An arginine stands among the acidic and hydrophobic side chains of a helix in our target, a plasmid stabilization protein from Alphaproteobacteria. The binder is an antibody Fv.

Target: MTYTVIFSFEARMDLADLFDYLAEKAGEDFAQAYIRKIIDHCHRFDMFPRRGTLRDDIEPGLRLVGYRRRATIAFRVEEHTVTIARILYGGKSLGGPDDAEEDDDLL

Starting Fv: VH: EVQLVESGGGLVQPGGSLRLSCAASGYFSSFNIMNWVRQAPGKGLEWMGWILTYDGSTIYADSVKGRFTFSLDTSKSTAYLQMNSLRAEDTAVYYCARGSRMRGLRYWGQGTLVTVSS VL: DIQMTQSPSSLSASVGDRVTITCKASQNINNILAWYQQKPGKAPKALIYSDGRLQSGVPYRFSGSGSGTDFTLTISSLQPEDFATYYCQQGWSSPYTFGQGTKVEIK

A model of the two together, with the target as the first chain:
């Protein structure tokens, strides 16, 4: 059972903002590689996508999962589709006192 | 280092068409936001729109919507501005600029002049 | 559309003076505002971005402040090379409009 992974407009803009930030801080080669890895990671949600923390309190069906302790992937799972709703970087949160994924500090 | 070079400007009659190019040296990544900005002689800056290099999605300012089209050739690291139905008020220096909504336009080309006159 | 109104349209000042330029947005732009410097015959140069942060390589005499709809660019001690026209731009909502510009002349 394989899902189609798609990126929302907001998630694509989040990735563009993140690329611009990382390119300034660490160079364009690093930024491109980092963005590619996040995208590849999101595409692996095509199998067993009902993972992460369910946050129905923010939006019905919204799920959060951390990526390398610096980014949060927000997504929804529907009949045949996983929609990546947001990519948030720098410890940003969609709501609540603490997101479970923020506790995974791998420094 | 990112460098942007516009070309294709010149003299054109009202109602005419012109295509501008914006060549990027260095890396032309799949997540650039390429903006077009123009400046009429002696006037301020006017944002015209942008294209996301990842999927070619575009947003146009109302002043140019329907007459101007942004496009890409990623194999040449080049963005294009196709201008149709040109009017005298389109006379300006045309810039391409790269950046993001959050961090502003950090990289600019030198500009190319378009003159629309009979 | 969000209108960006700069004040003054022009000013004259001496080397060493503190110069302030204001930019007012027609609605809240969530501090997503950039400032640019343009010298005659040249492309604009980015100075300040969102939350008044300084672009890389920009001298510390430049600073940005403000919130909501009212924003200020300050040059703490005007230098001869600061003769230019300055523009603000909001990045909150399309179209991403510029202010009309402020010309700074050195006496």
């Amino acid at each position: 059972m394989t899902y189609t992974v798609i990126f929302s407009f907001e998630a694509r803009m989040d990735l563009a903002d993140l690329f611009d930030y990382l390119a300034e801080k660490a160079g364009e080669d690093f930024a491109q590689a980092y963005i590619r890895k996040i995208i590849d990671h999101c595409h692996r949600f095509d199998m067993f996508p009902r993972r992460g923390t369910l946050r129905d309190d923010i939006e019905p069906g919204l799920r959060l999962v951390g990526y390398r302790r610096r980014a949060t992937i927000a997504f929804r799972v529907e009949e045949h589709t996983v929609t990546i709703a947001r990519i948030l970087y720098g410890g940003k949160s969609l709501g609540g006192p603490d997101d479970a994924e923020e506790d995974d500090d791998l420094l | 280092e990112v460098q942007l070079v516009e070309s294709g400007g010149g003299l054109v009659q009202p109602g005419g068409s012109l295509r501008l190019s914006c060549a990027a040296s260095g890396y032309f990544s799949s997540f650039n936001i390429m903006n077009w900005v123009r400046q009429a002689p002696g006037k301020g800056l006017e944002w015209m729109g942008w294209i996301l290099t990842y999927d070619g999605s575009t947003i146009y300012a109302d002043s140019v919507k329907g007459r101007f089209t942004f496009s890409l050739d990623t194999s040449k690291s080049t963005a294009y501005l196709q201008m149709n139905s040109l009017r005298a008020e389109d006379t300006a220096v045309y810039y391409c600029a790269r950046g993001s909504r959050m961090r502003g336009l950090r990289y600019w080309g030198q500009g190319t002049l378009v003159t629309v006159s009979s | 559309d969000i209108q960006m109104t700069q004040s003054p349209s022009s000013l004259s000042a001496s080397v060493g003076d503190r110069v302030t330029i204001t930019c007012k947005a027609s609605q809240n732009i969530n501090n997503i505002l950039a400032w640019y410097q343009q010298k005659p015959g040249k492309a604009p140069k980015a100075l300040i971005y969102s939350d008044g942060r300084l672009q890389s390589g920009v001298p510390y005499r430049f600073s940005g402040s403000g919130s909501g709809t009212d924003f200020t660019l300050t040059i703490s001690s005007l230098q001869p090379e600061d003769f230019a026209t300055y523009y603000c731009q909001q990045g909150w909502s399309s179209p991403y409009t510029f202010g009309q510009g402020t010309k700074v002349e050195i006496k």

Every structure and binding effect here is computed, not measured. Numbering is sequential along each chain; binder residues are marked VH or VL, and unmarked residues are the target's.

That arginine, Arg12, starts out paired with VH Asp55. VH Phe31 lies against Leu15, Ala16, Phe19, Ile35 and Ile39, while VH Trp50 covers Phe9 and Met13. The arginines of CDR-H3 meet Asp14, Asp17, Asp20, Glu24 and Glu28. Each mutant is built on and compared with the working design, the best so far.

With VH I33L+S100P+M102P and VL S94Y, the Fv is predicted to bind less tightly than the working design. VH Pro100 lacks the serine's hydrogen bond to Asp20, and VH Leu33 and VH Pro102 only graze residues their predecessors rested on. VL Tyr94 just reaches Met13. The pose shifts and salt bridges rearrange, so no single mutation can be blamed.

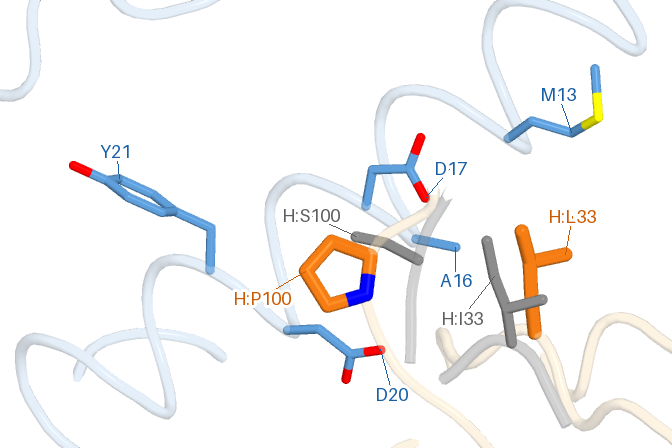
VH S100P+I33L by Met13, Ala16, Asp17 and Asp20, with old side chains gray (overlaid on the new pose), new ones orange and target residues blue. Dashes in these pictures mark polar contacts in a single prediction; a bond that most other predictions lack is treated as absent in the text.

The model says VH S29I+I33G+R106K with VL S56R leaves the interface about as strong, so the working design stays. The three VH positions lose their hold on Phe19, Met13, Ala16 and Asp20, and VL Arg56 sits near the like-charged Lys25. The Fv docks differently, so this tie does not show that those contacts are dispensable in the original pose.

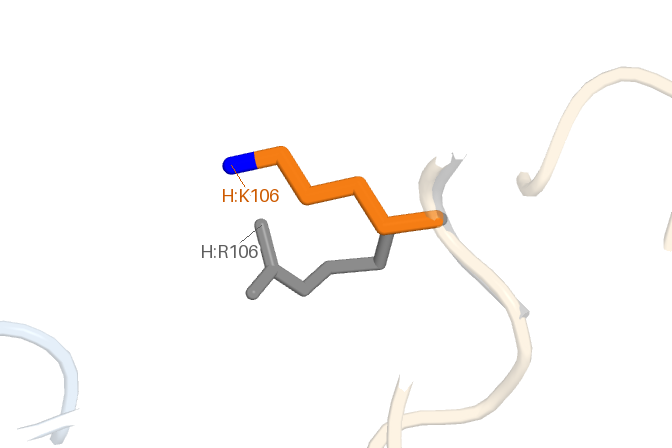
VH R106K, with the old binder overlaid on the new pose and no target residue near enough to draw.

Once VH S29M+I33F+R103E+R106K is made, the binder is expected to grip more loosely. In the working design, VH Arg103 pairs with Glu24, and VH Arg106 with Asp20. A glutamate facing these acids could be repelled, but there is no reliable pose in which to check that.

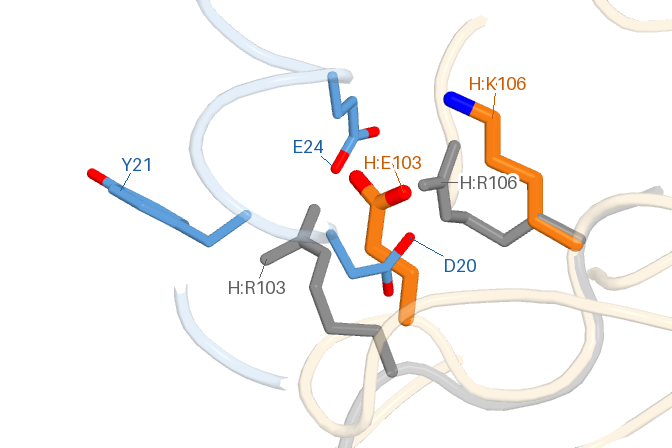
VH R103E+R106K, placed on the earlier pose beside Asp20, Tyr21 and Glu24.

VH S57P may render the binder less potent, according to the prediction. The serine only brushes Arg12, and the mutant cannot be placed with confidence. Proline restricts the backbone and removes its amide hydrogen, so it may distort CDR-H2, the loop facing Arg12.

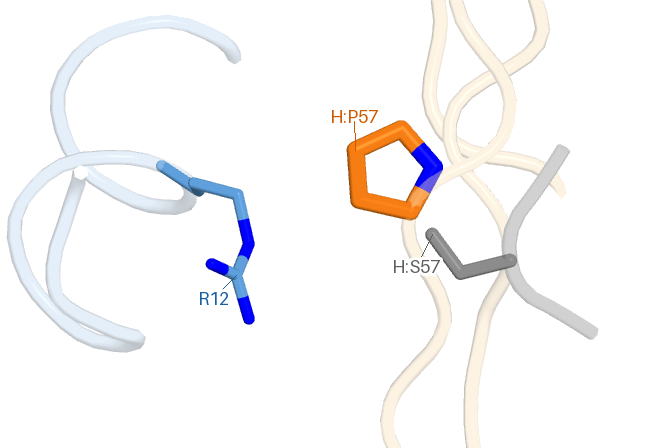
VH S57P beside Arg12.

Here, VH Y27F leaves the modelled binder about as sticky as before, and is not kept. The tyrosine leans on Glu28 and Gln32, whereas phenylalanine makes no lasting contact. VH Phe31 picks up Gln32, which may compensate.

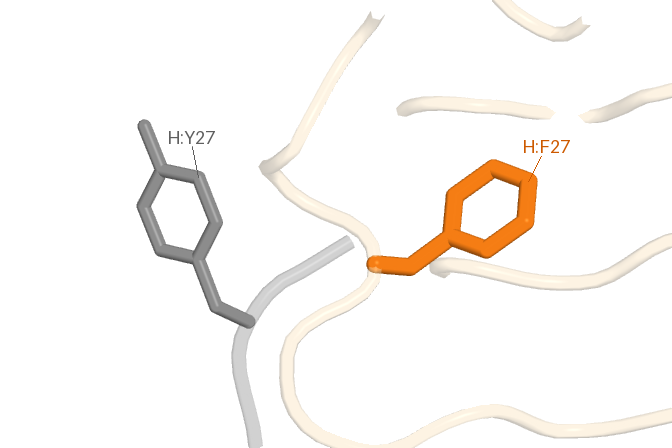
VH Y27F, with the old binder overlaid on the new pose and no target residue in drawing range.

The VH N32Q+Y54F+S100G+M102P mutant is predicted to bind less tightly. The original residues touch Phe19 (lightly), Arg12, Asp17 and Asp20, but where their replacements sit is uncertain. Glycine removes the hydroxyl that bonds to Asp20 and, together with a nearby proline, could reshape CDR-H3.

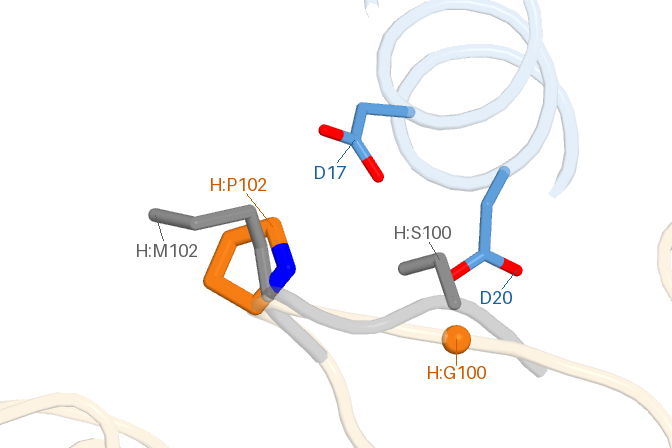
VH S100G+M102P, placed on the earlier pose beside Asp17 and Asp20.

The model says VH R103K weakens the interface. The arginine lies along Asp20 and Tyr21 and forms a salt bridge with Glu24. Lysine keeps the charge, which suggests that charge alone is not enough. Arginine's flat, hydrogen-bonding tip may matter, although the mutant yields no trustworthy pose to test this.

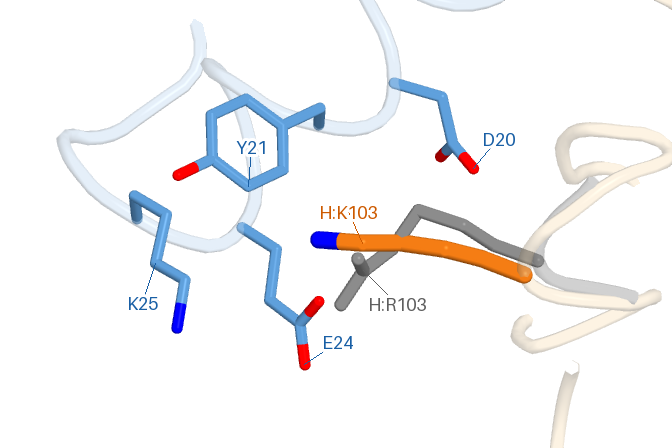
VH R103K, placed on the earlier pose beside Asp20, Tyr21, Glu24 and Lys25.

Once VL Y96W is made, the binder is predicted to grip far more tightly, and it becomes the working design. Neither ring holds a steady contact with the target. Elsewhere, VH Met102 gains a backbone hydrogen bond to Asp17, VH Tyr27 leaves Glu28, and VH Arg101 loses its salt bridges to Asp14 and Asp17. These contacts do not explain so large a gain. This CDR-L3 position usually lies where VL meets VH, so the larger ring may brace CDR-H3.

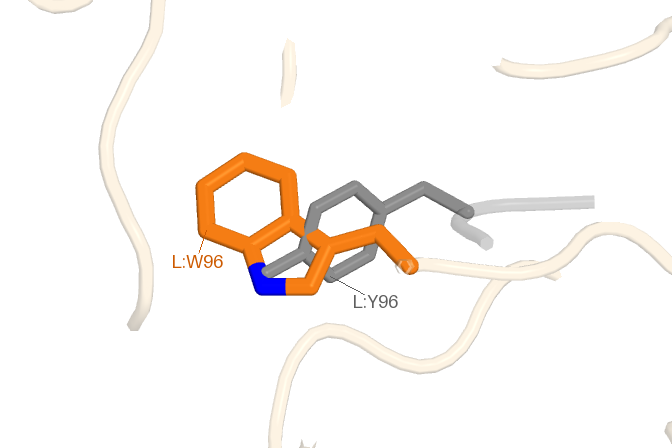
VL Y96W, with no target residue close enough to draw.

VH L52F may render the binder less potent, the calculation suggests. Both side chains rest on Arg12 from CDR-H2, but in the mutant VH Phe31 gives up Arg12 and Leu15 while gaining Phe19. The bulkier ring plausibly nudges VH Phe31 out of its seat.

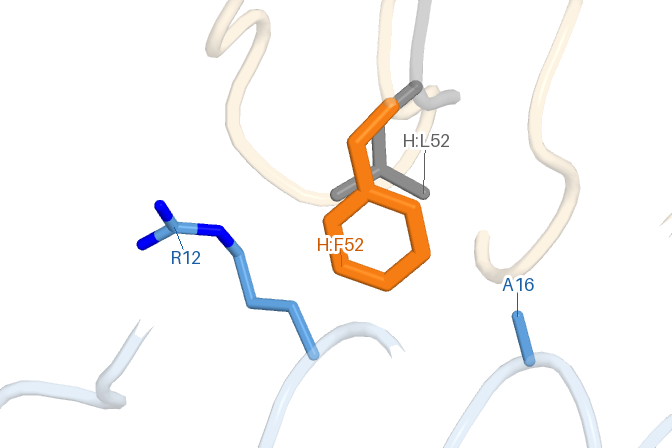
VH L52F beside Arg12 and Ala16.

Here, VH L52F+S100P+M102I with VL R53S makes the modelled binder less sticky. VH Pro100 forfeits the hydrogen bond that the serine now makes to Asp17, and VL Ser53 drops a salt bridge to Asp99. VH Ile102 preserves methionine's contacts with Asp17. VH Phe52 still meets Arg12, but VH Phe31 again loses it, and VH L52F is already unfavorable alone.

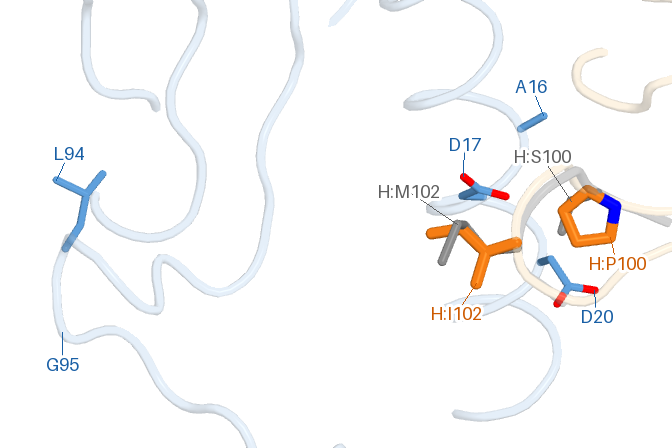
VH S100P+M102I beside Ala16, Asp17 and Asp20.

The mutant carrying VH S30R+R103K and VL Y49H+R53N is predicted to bind far less tightly. VH Lys103 keeps the Glu24 salt bridge but loses Tyr21, and VL Asn53 no longer pairs with Asp99. VH position 30 only skims Gln32 either way, and VL position 49, in the framework, stays clear of the target. The lysine, unfavorable alone, and the lost Asp99 pairing may both contribute.

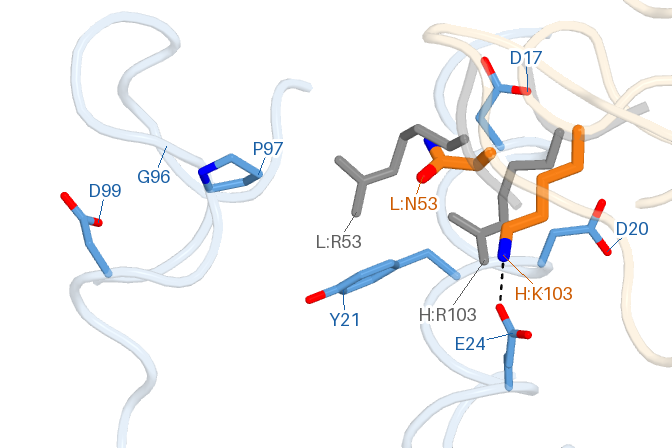
VH R103K and VL R53N among Asp20, Tyr21, Glu24 and Asp99.

The model says VH Y27S+W50V+R101Y with VL R53G weakens the interface. VH Tyr101 retains Met13 but lacks the arginine's salt bridge to Glu10 and backbone hydrogen bond to Asp17. VH Ser27 loses Gln32 and VL Gly53 loses Asp99, while VH Val50 still reaches Phe9 and Met13. Removing two positive charges near an acidic surface is a likely cost, though the changed docking obscures the cause.

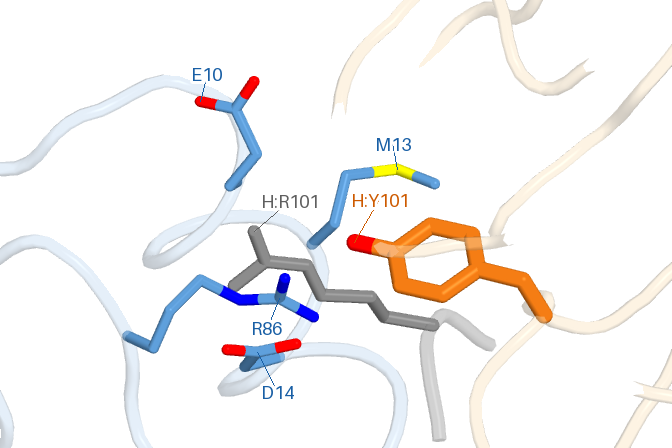
VH R101Y near Glu10, Met13, Asp14 and Arg86, with the old binder overlaid on the new pose.

Once VH S57E+M102I+R103Q and VL S94Y are made, the binder is expected to grip more tightly, and all four are carried forward. VH Glu57 turns a hydrogen bond with Arg12 into a salt bridge, and both it and VL Tyr94 newly lie against Phe9. VH Gln103 loses the packing on Tyr21 and holds Glu24 by a hydrogen bond instead of a salt bridge; like arginine, it has a flat, polar tip. VH Ile102 stays on Asp17 without the backbone bond, and VH Arg101 regains its bridges to Asp14 and Asp17. The additions around Arg12 and Phe9 are a plausible explanation, but no mutation is isolated.

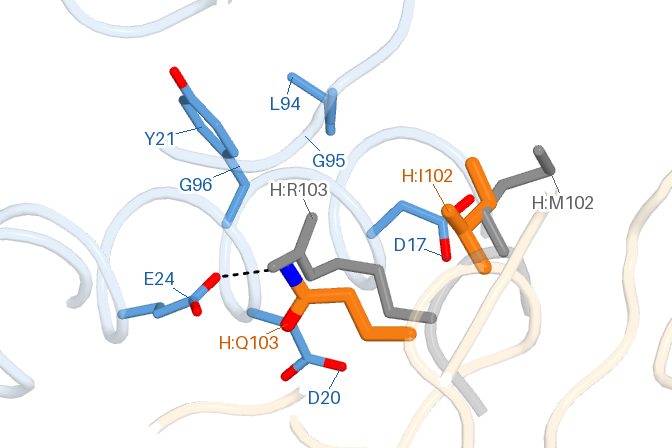
VH R103Q+M102I beside Asp17, Asp20, Tyr21 and Glu24.

VH F28K+N32D+S100A with VL W92F may render the binder more potent, by prediction, and this mutant becomes the working design. VH Asp32 settles against Phe19, which asparagine only brushes, and VH Arg98 joins it as VH Ser29 withdraws. VH Ala100 loses the hydroxyl's hydrogen bonds to Asp17 and Asp20 but keeps its packing and the backbone bond to Asp20, so small size and backbone geometry may matter more there than the hydroxyl. VH Lys28 just reaches Gln32, and VL position 92 remains off the target. The credit belongs to the set.

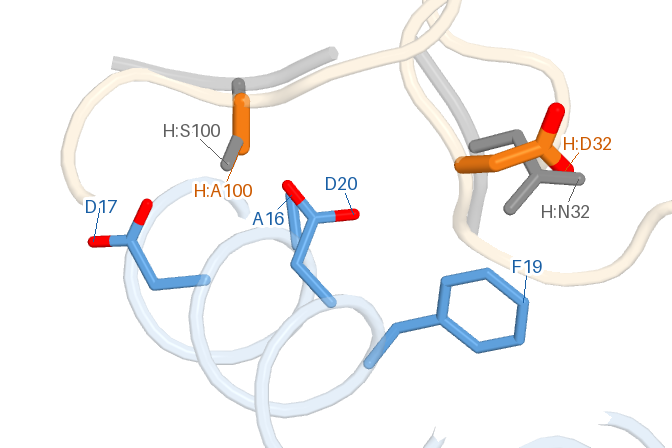
VH S100A+N32D beside Ala16, Asp17, Phe19 and Asp20.

Here, VH L52F+Y54A+Q103R with VL G91L makes the modelled binder far less sticky. VH Ala54 loses the tyrosine's contact with Ile39, and with VH Phe52 on Arg12, VH Phe31 again leaves Arg12 and Leu15. VL position 91 has no lasting target contact before or after. VH Arg103 forms salt bridges with Glu24 and Glu101, but these apparently cannot offset the other changes.

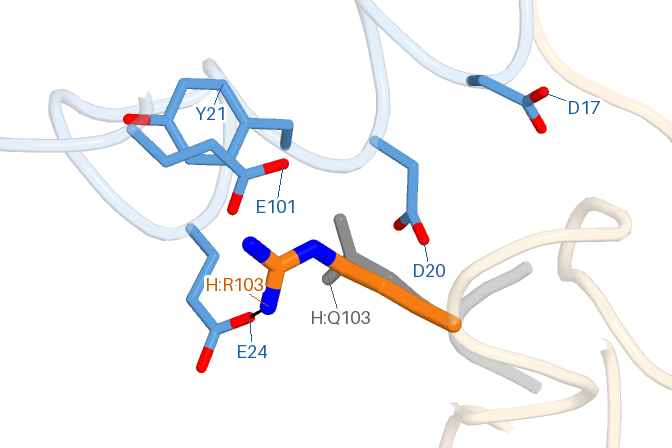
VH Q103R beside Asp20, Tyr21, Glu24 and Glu101.

The VH L52Y+R98I+A100E+R106N mutant is predicted to bind far less tightly. It replaces the leucine on Arg12, removes arginines that meet Phe19, Glu28 and Glu24, and puts an acid where alanine sits by Asp17 and Asp20. Repulsion and crowding are reasonable guesses, but the pose is too uncertain to confirm them.

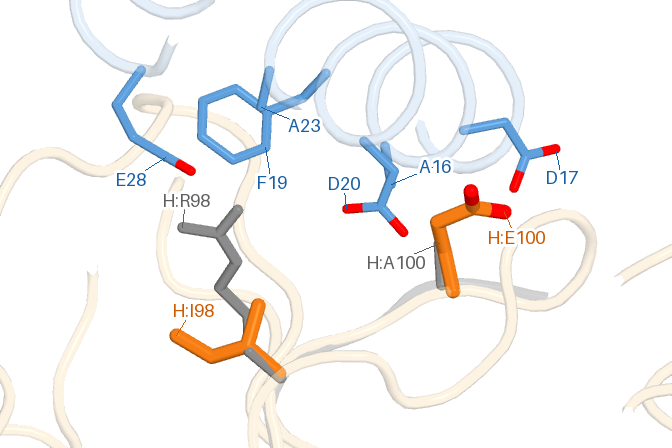
VH A100E+R98I, placed on the earlier pose near Asp17, Phe19, Asp20 and Glu28.

The best design overall carries VH F28K+N32D+S57E+S100A+M102I+R103Q and VL W92F+S94Y+Y96W. It is predicted to bind far more tightly than the starting Fv, with a confidently modelled interface.

Final Fv: VH: EVQLVESGGGLVQPGGSLRLSCAASGYKSSFDIMNWVRQAPGKGLEWMGWILTYDGETIYADSVKGRFTFSLDTSKSTAYLQMNSLRAEDTAVYYCARGARIQGLRYWGQGTLVTVSS VL: DIQMTQSPSSLSASVGDRVTITCKASQNINNILAWYQQKPGKAPKALIYSDGRLQSGVPYRFSGSGSGTDFTLTISSLQPEDFATYYCQQGFSYPWTFGQGTKVEIK

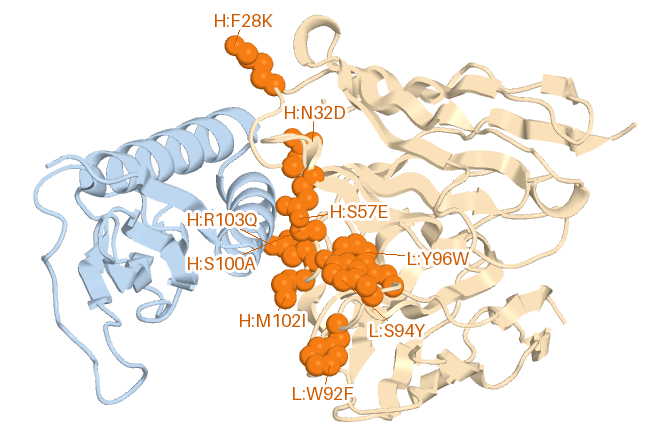
The final complex, with the target pale blue, the binder pale orange and side chains that differ from the start as orange spheres.

The predictions favor a binder that combines hydrophobic cover with matched charges, mostly through VH. The aromatic VH Phe31 sits on Leu15, Ala16, Ile35 and Ile39, with VH Tyr54 also on Ile39. VH Trp50 covers Phe9 and Met13, joined by VL Tyr94 at Phe9. Arg12 is met by two acids, VH Asp55 and VH Glu57, and by leucine at VH position 52.

Along the acidic stretch, the favored design has VH Arg101 at Asp14 and Asp17, VH Arg98 at Glu28, a small residue at VH position 100, and a flat hydrogen-bond donor at VH position 103 for Glu24. Tryptophan at VL position 96 gives the clearest single predicted gain, apparently indirectly.

Single mutations argue against phenylalanine at VH position 52, proline at VH position 57 and lysine at VH position 103. Combined mutants suggest, less firmly, avoiding prolines or added acids in CDR-H3 and keeping VL Arg53.